# Substitutions in a minibinder against a DUF1579 protein

The target is a DUF1579 domain-containing protein from Bacteroidota. Its site consists mainly of strands bearing many hydrophobic and aromatic side chains, bordered by loops rich in charged residues.

Target sequence: MRIIVLIIIGLNFTFSAYTQEKTESVDQLNFMVGKWDGNGWILGKDRIKKHFSQSEIIQSKVKGRALIVNGLGYEIDSTGAITDREIHEAFGIISYNNERKTVTMISFSSMKGRMESDMMILGEKKLQWSFKDEKSGATIRFTEDFSKENKWSEIGEVSMDGENWHQFFEMNLSKQ

The starting binder has 64 residues, with an N-terminal loop leading into a helical body: MSFFDPDDDDDMDDETYKKMMKVLFKALDNGMSLEDFKKEISDEDRGFTDEEIQMLIDMYKAFQ

Modelled complex:
Amino acid sequence: MRIIVLIIIGLNFTFSAYTQEKTESVDQLNFMVGKWDGNGWILGKDRIKKHFSQSEIIQSKVKGRALIVNGLGYEIDSTGAITDREIHEAFGIISYNNERKTVTMISFSSMKGRMESDMMILGEKKLQWSFKDEKSGATIRFTEDFSKENKWSEIGEVSMDGENWHQFFEMNLSKQ
Amino acid sequence: MSFFDPDDDDDMDDETYKKMMKVLFKALDNGMSLEDFKKEISDEDRGFTDEEIQMLIDMYKAFQ
Repeated sequence: MRIIVLIIIGLNFTFSAYTQEKTESVDQLNFMVGKWDGNGWILGKDRIKKHFSQSEIIQSKVKGRALIVNGLGYEIDSTGAITDREIHEAFGIISYNNERKTVTMISFSSMKGRMESDMMILGEKKLQWSFKDEKSGATIRFTEDFSKENKWSEIGEVSMDGENWHQFFEMNLSKQ
Repeated sequence: MSFFDPDDDDDMDDETYKKMMKVLFKALDNGMSLEDFKKEISDEDRGFTDEEIQMLIDMYKAFQ
């Protein structure tokens, strides 16, 4: 009986130390790190698909405590040429939020200002995050898919009821 | 990430925009034909302006 109690106490200490160290890191997301380039489309202000060229740079910081995301996109015109007209710029910080017990992203974009979102892990190398668009009352969600080697696909979807989803955005990038 | 950016529609009040989005997504969710959608949004009882009607048509086509 005393031996069993000592074993249980020892296991608890070891488990607690291991668990606490892992909850401060986003190293599980290191597959996102790199330089990524490709193309996408978004439904714009005029409700026409606007095609764009996108560059994304993701870096690990503070020894794996954070990832930073730098995104920049330029419009592609009707001839297929990349223009100097910036269509997207965004900066994001991905980290583990100890109070919420989840991975979160704080982001800044040229169109939305500052946001904070929970990132839901859907499976191996797949993430989803969402927010409510106050003007429309709709929910916006983005799904990040890194499951194919050196490929990053992102789709953006909108829903009024949380059940029926309509795509308004797509991006397909390759690792450089 | 900018589909529903408020700055896109500075001239339109929020309540009108929400009304338009409810009608649009209800039609999209139900798989309404474009022609039936045009009839629905042109109903005089709904009170949409010609500009608002054209915006709804353009958005409906964009999701096709």

All structures and outcomes described here are model-based predictions, and none has been tested experimentally. Each mutant is made from and compared with the incumbent, the best design up to that point.

## Helix 1 and the N-terminal loop

The first mutant changes binder lysine 22 to arginine, aspartate 29 to isoleucine and methionine 59 to leucine. Lys22 grazes target Met160, Met59 rests on target Arg47, and Asp29 hydrogen-bonds to target His166 beside Asp161 and Asn164. Predicted binding after these substitutions deteriorates sharply. No reliable pose emerges; losing the polar group at position 29 may contribute, but that change is not isolated.

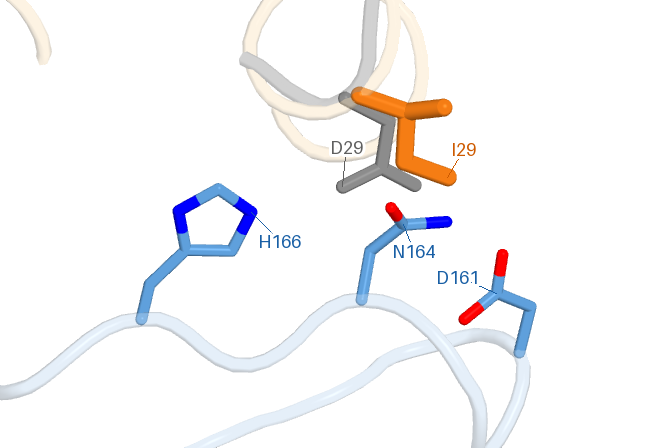
Aspartate 29 to isoleucine, overlaid on the earlier pose, with the old side chain gray, the new one orange and target Asp161, Asn164 and His166 blue. Here and below, any dashes link polar atoms that lie close in one sampled model; the text goes by what most predictions agree on, which may be fewer bonds.

The next mutant changes phenylalanine 4 to leucine, aspartate 7 to leucine and aspartate 29 to asparagine. Binder Phe4 touches target Ser136, Asp7 has no steady partner, and Asp29 lies near the like charge of target Asp161. For this binder, the combination is predicted to help binding, and it becomes the incumbent.

The pose shifts. Binder Leu4 sits against target Ile42, His88, Met111 and Phe169, Leu7 reaches target Ser136 and Val158, and Met1 gains contacts with target Glu56, Val69 and Met105. Asn29 hydrogen-bonds to both Asp161 and His166 of the target. Better hydrophobic burial and relief of charge repulsion are both plausible, and their shares cannot be separated.

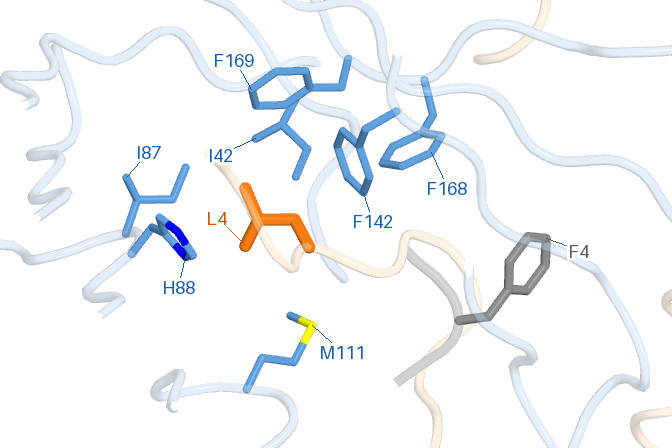
Phenylalanine 4 to leucine, with the old binder overlaid on the new pose, near target Ile42, His88, Met111 and Phe169.

Phenylalanine 3 to tyrosine adds a hydroxyl to a binder ring that now occupies a pocket formed by target His88, Ala90, Met105, Ser107, Ser109, Met115 and Trp129. Once it is introduced, the modelled interaction weakens. Tyr3 hydrogen-bonds to target Ser117 and reaches Phe131 but leaves His88 and Ala90, while binder Met1 and Ser2 lose packing. Accommodating the hydroxyl seems to unsettle the terminus.

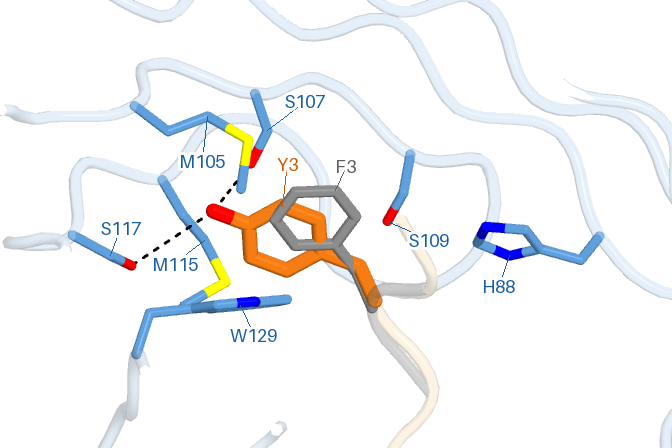
Phenylalanine 3 to tyrosine among target His88, Met105, Ser117 and Trp129.

The binder is next altered by asparagine 29 to tyrosine, replacing the amide bonded to target Asp161 and His166. Its predicted grip is thereby greatly loosened. The complex has no dependable pose, suggesting that this polar edge suits a compact hydrogen-bonding group better than a bulky one.

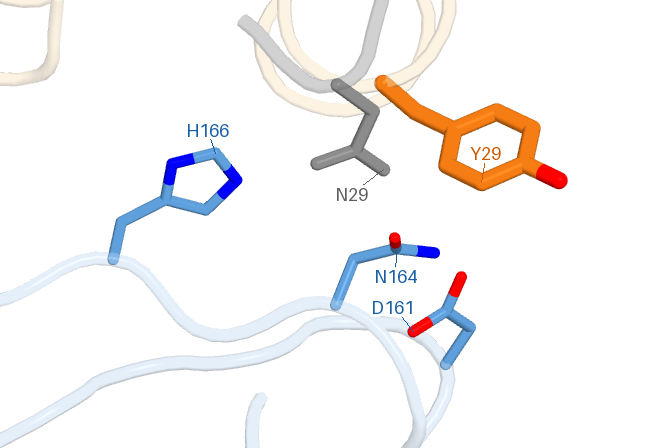
Asparagine 29 to tyrosine beside target Asp161, Asn164 and His166.

Another mutant changes phenylalanine 3 to methionine, aspartate 5 to methionine and aspartate 8 to asparagine. Binder Phe3 fills the pocket, and both aspartates form salt bridges with target Lys112, close to the acidic Asp133. With these substitutions in place, computed binding falls. Met3 touches less of the pocket and both bridges disappear, which together may outweigh any relief of repulsion.

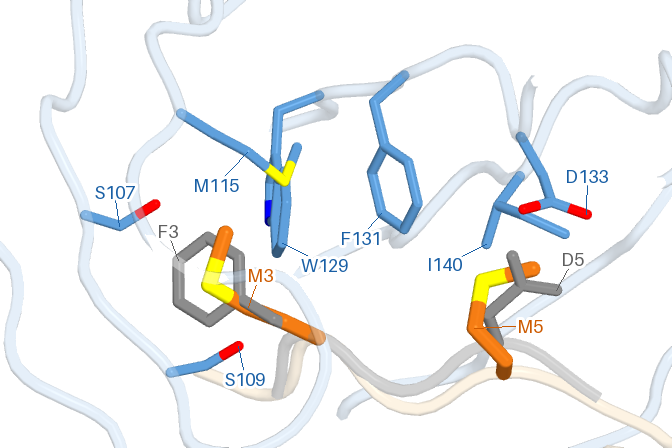
Phenylalanine 3 to methionine and aspartate 5 to methionine, with target Met115, Trp129, Phe131 and Asp133.

## The helices and the target's flanking loops

Methionine 12 to isoleucine is combined with aspartate 58 to asparagine and methionine 59 to histidine. The backbone of binder Met12 bonds to target Lys135, while Met59 and, marginally, Asp58 touch target Arg47. This variant is expected to bind much less strongly. All three replacements keep those partners, so local contacts do not explain the drop, although binder Met1, Pro6 and Asp8 each lose some packing.

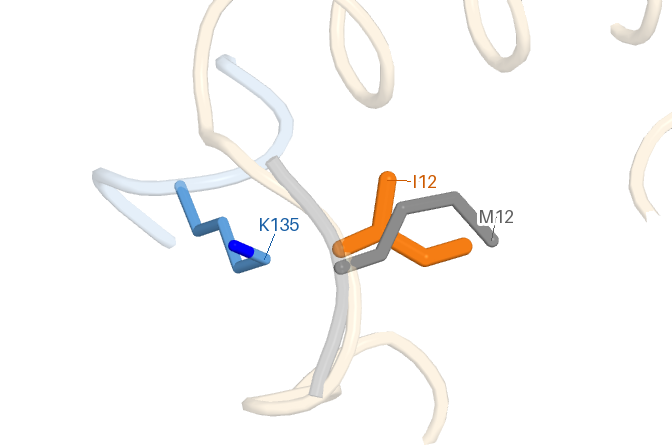
Methionine 12 to isoleucine beside target Lys135.

The following mutant changes leucine 7 to isoleucine, lysine 22 to arginine and phenylalanine 25 to arginine. Binder Leu7 touches target Ser136 and Val158, Lys22 skims target Met160, and Phe25 covers target Val158, Met160 and His166. Modelled binding deteriorates markedly. Ile7 and Arg25 both leave Val158, Arg25 bonds to the backbone of target Ser136, and Arg22 has no stable partner. Exchanging an aromatic ring for a charge on a largely nonpolar patch is one likely cost.

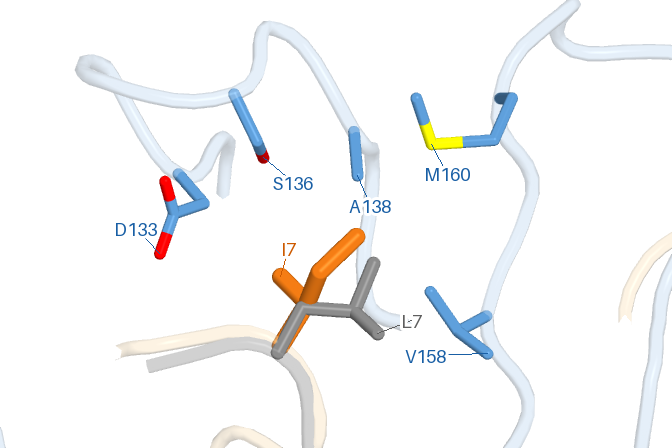
Leucine 7 to isoleucine near target Asp133, Ser136, Val158 and Met160.

Lysine 18 to arginine is paired with lysine 61 to leucine. Binder Lys18 lies against target Lys135 and Ser136, whereas Lys61 makes no lasting contact. The pair is predicted to help binding and is carried forward. Arg18 hydrogen-bonds to the backbone of target Glu134, Lys135 and Ser136, as suits a guanidinium group able to donate to several carbonyls. Leu61 makes no steady contact here, so arginine is the likelier contributor, though it is not tested alone.

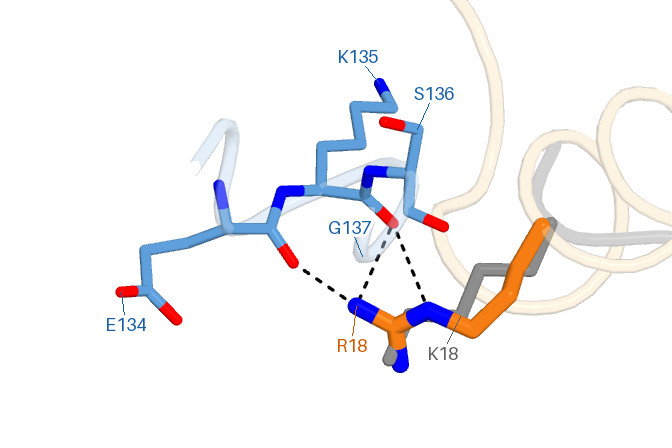
Lysine 18 to arginine beside target Glu134, Lys135, Ser136 and Gly137.

The next substitutions are phenylalanine 3 to tyrosine, leucine 7 to valine and aspartate 58 to isoleucine. Binder Phe3 sits in its pocket with a backbone bond to target His88, Leu7 touches target Val158, and Asp58 brushes target Arg47. Once they are introduced, the computed interaction weakens. Val7 and Ile58 retain those partners, but Tyr3 loses target His88, Met105 and Trp129, suggesting partial withdrawal from the pocket.

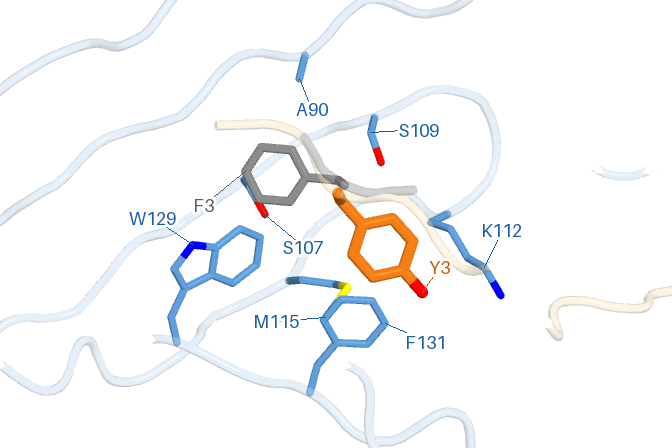
Phenylalanine 3 to tyrosine with target Ser109, Lys112, Met115 and Phe131.

The binder is then altered by alanine 62 to serine, where helix 3 meets target Leu43 and Arg47. Its predicted grip is thereby tightened, and this mutant becomes the incumbent. Ser62 hydrogen-bonds to the backbone of target Gly44 and Arg47, and binder Met59 gains contact with target Lys45. The hydroxyl probably satisfies exposed backbone groups while adding little bulk.

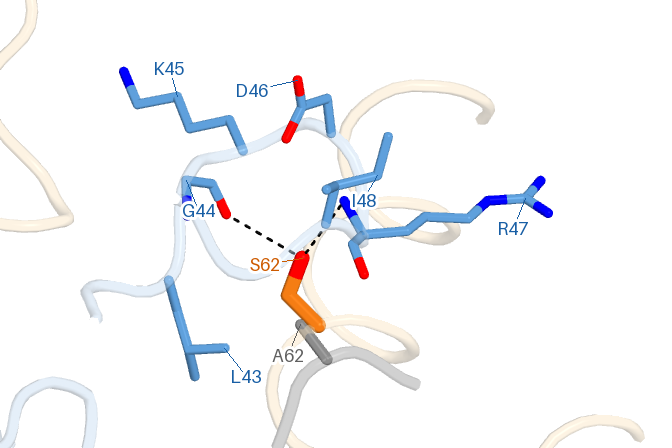
Alanine 62 to serine beside target Leu43, Gly44, Lys45 and Arg47.

## The strand surface and its charged rim

Leucine 4 to lysine accompanies leucine 61 to phenylalanine. Binder Leu4 contacts target Ile42, His88, Met111 and Phe169, and Leu61 now leans on target Arg47. With both in place, predicted binding falls. Lys4 bonds to the backbone of target Ile87 but loses Met111, Phe61 leaves Arg47, and binder Phe3 loses its backbone bond. A charge in this mostly hydrophobic setting may be poorly compensated.

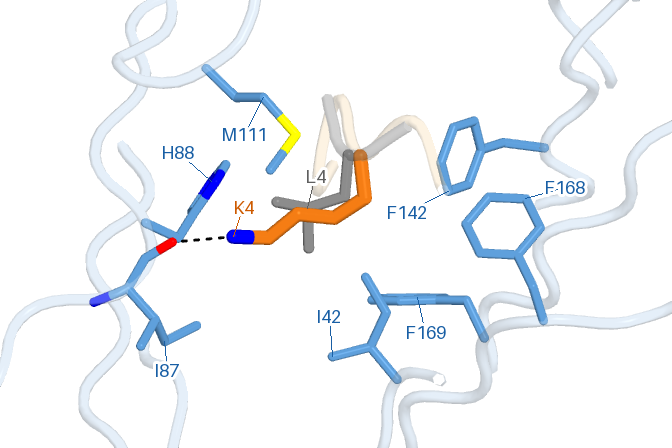
Leucine 4 to lysine among target Ile42, Ile87, His88, Met111 and Phe169.

A further mutant changes aspartate 11 to lysine, methionine 12 to tryptophan and tyrosine 17 to glutamine. All three binder residues adjoin target Lys135, Asp11 only faintly, and Tyr17 also touches target Ser136 and bonds to Lys45. The variant is expected to bind less strongly. Trp12 preserves the backbone bond, but Lys11 has no steady partner and Gln17 keeps only Lys135. Binder Asp9 and Arg18 also lose polar links to that loop, suggesting a disrupted network.

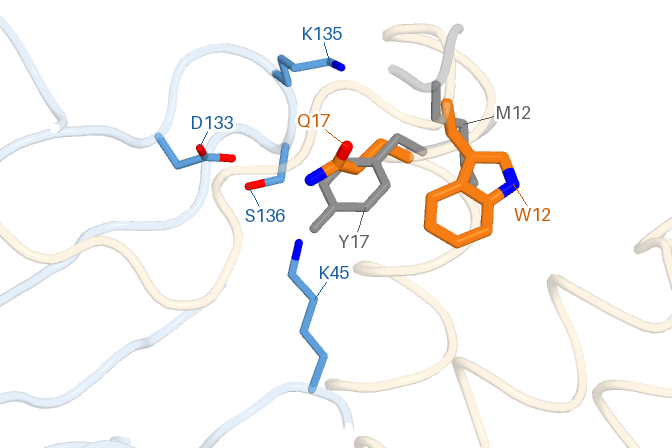
Tyrosine 17 to glutamine and methionine 12 to tryptophan near target Lys45, Lys135 and Ser136.

Leucine 7 to isoleucine is next joined by leucine 28 to alanine and aspartate 58 to asparagine. These binder residues contact target Val158, His166 and Arg47, respectively, the last now through a salt bridge. Computed binding deteriorates severely. The binder cannot be placed with confidence, so combined losses of packing and charge pairing are only a possible explanation.

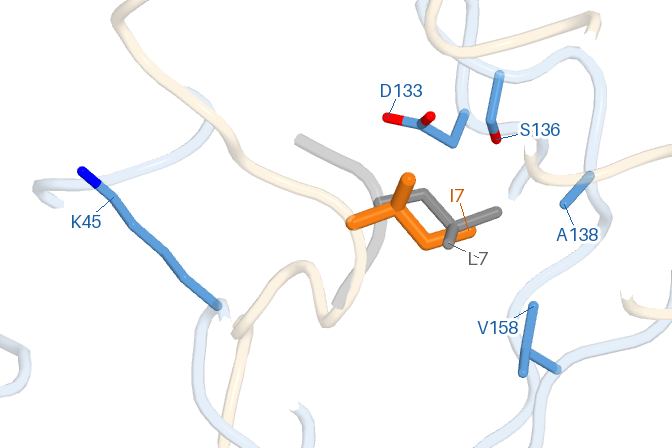
Leucine 7 to isoleucine with target Lys45, Ser136, Ala138 and Val158.

Phenylalanine 3 to tyrosine is tried alone on the present incumbent, whose ring still lies between target His88, Ala90 and Trp129. For this binder, the substitution is predicted to hinder binding. Tyr3 gains target Phe131 but gives up His88 and Ala90, again implying a poorer fit for the hydroxylated ring.

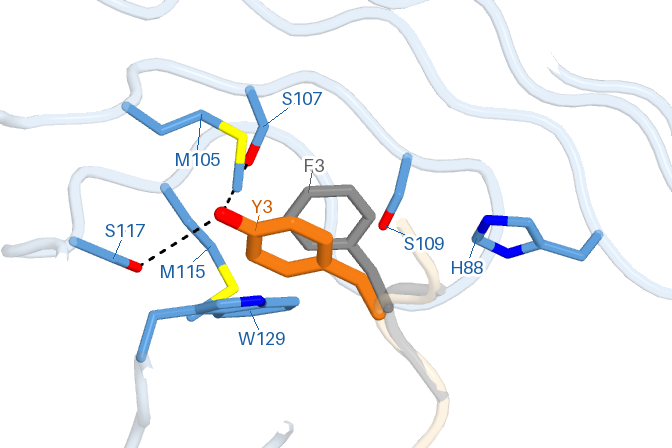
Phenylalanine 3 to tyrosine near target His88, Met105, Met115 and Trp129.

Another mutant changes phenylalanine 3 to asparagine, leucine 7 to arginine and lysine 22 to isoleucine. In the incumbent, these residues respectively fill the pocket, touch target Val158 and graze target Met160. Once the changes are introduced, the modelled interaction weakens greatly. Asn3 bonds to target Ser107 but covers less of the pocket, Arg7 lies by the like charge of target Lys135, and Ile22 stays peripheral. Lost burial and added repulsion probably compound each other.

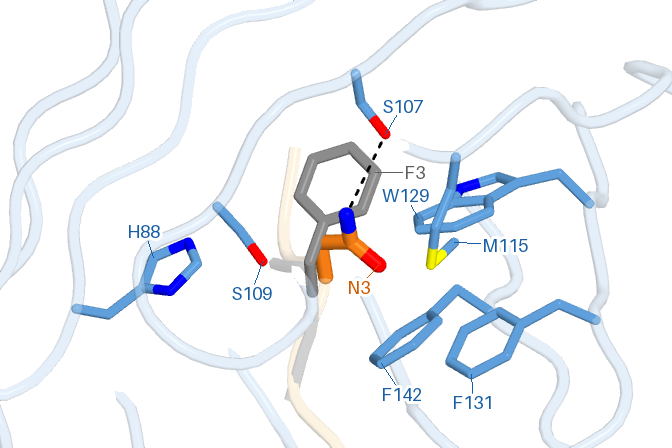
Phenylalanine 3 to asparagine among target Ser107, Ser109, Met115 and Trp129.

The binder is also altered by phenylalanine 3 to tyrosine, aspartate 10 to glutamate and aspartate 58 to glycine. Besides the pocket, these involve a faint contact with target Lys135 and the salt bridge to target Arg47. Its predicted grip is considerably loosened. Glu10 stays marginal, Tyr3 loses target Ala90, Met105 and Ser107, and Gly58 cannot form the bridge. Glycine may also destabilize helix 3.

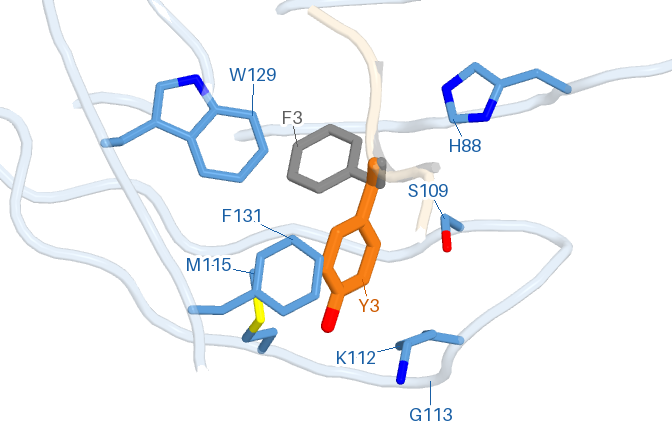
Phenylalanine 3 to tyrosine beside target His88, Ser109, Trp129 and Phe131.

Proline 6 to isoleucine is combined with aspartate 14 to glutamate. Binder Pro6 nestles against target Ile140, Val158 and Phe168, and Asp14 forms a salt bridge with target Lys135. This variant is expected to bind far less strongly. The pose shifts: Ile6 meets target Ile42 instead, Glu14 lacks the bridge, and binder Met1 loses target Glu56, Val69 and Met119. Proline's rigidity may hold the loop in register, although the two substitutions are not separated.

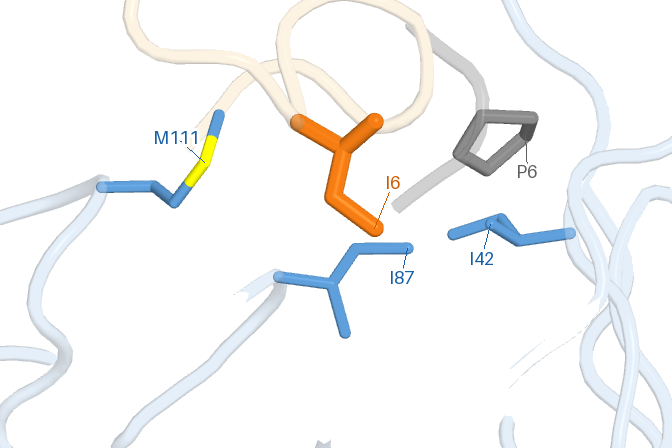
Proline 6 to isoleucine, with the old binder overlaid on the new pose, near target Ile42, Ile87 and Met111.

## The whole interface

The best design is the incumbent established by alanine 62 to serine. It also carries Leu4, Leu7, Arg18, Asn29 and Leu61, and is predicted to bind far better than the start, with a confidently modelled interface.

Final sequence: MSFLDPLDDDDMDDETYRKMMKVLFKALNNGMSLEDFKKEISDEDRGFTDEEIQMLIDMYLSFQ

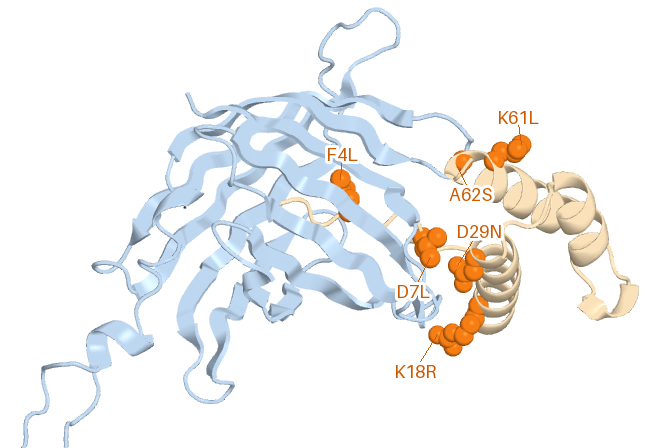
The final complex, with the target pale blue, the binder pale orange and side chains that differ from the start as orange spheres.

The predictions favor a binder whose N-terminal loop lays hydrophobic side chains across the target's strands: Met1 by target Val69 and Trp129, Phe3 in the pocket, Leu4 by target Ile42 and Phe169, and Pro6 and Leu7 by target Val158. Binder Phe25 and Phe63 extend this cover toward target His166.

Around that core, they favor matched polar groups: a small hydroxyl at binder position 62 and arginine at 18 for the target's loop backbones, and a neutral amide at 29 for target Asp161 and His166. Binder aspartates 5, 8, 9, 14 and 58 pair with the target's basic rim of Lys45, Arg47, Lys112 and Lys135.

The clearest things to avoid are tyrosine at binder positions 3 and 29, each unfavorable on its own. With less certainty, because the substitutions come in groups, the predictions also disfavor positive charge at 4, 7 or 25, nonaromatic residues at 3, replacement of Pro6 or Tyr17, and removal of the salt-bridging aspartates.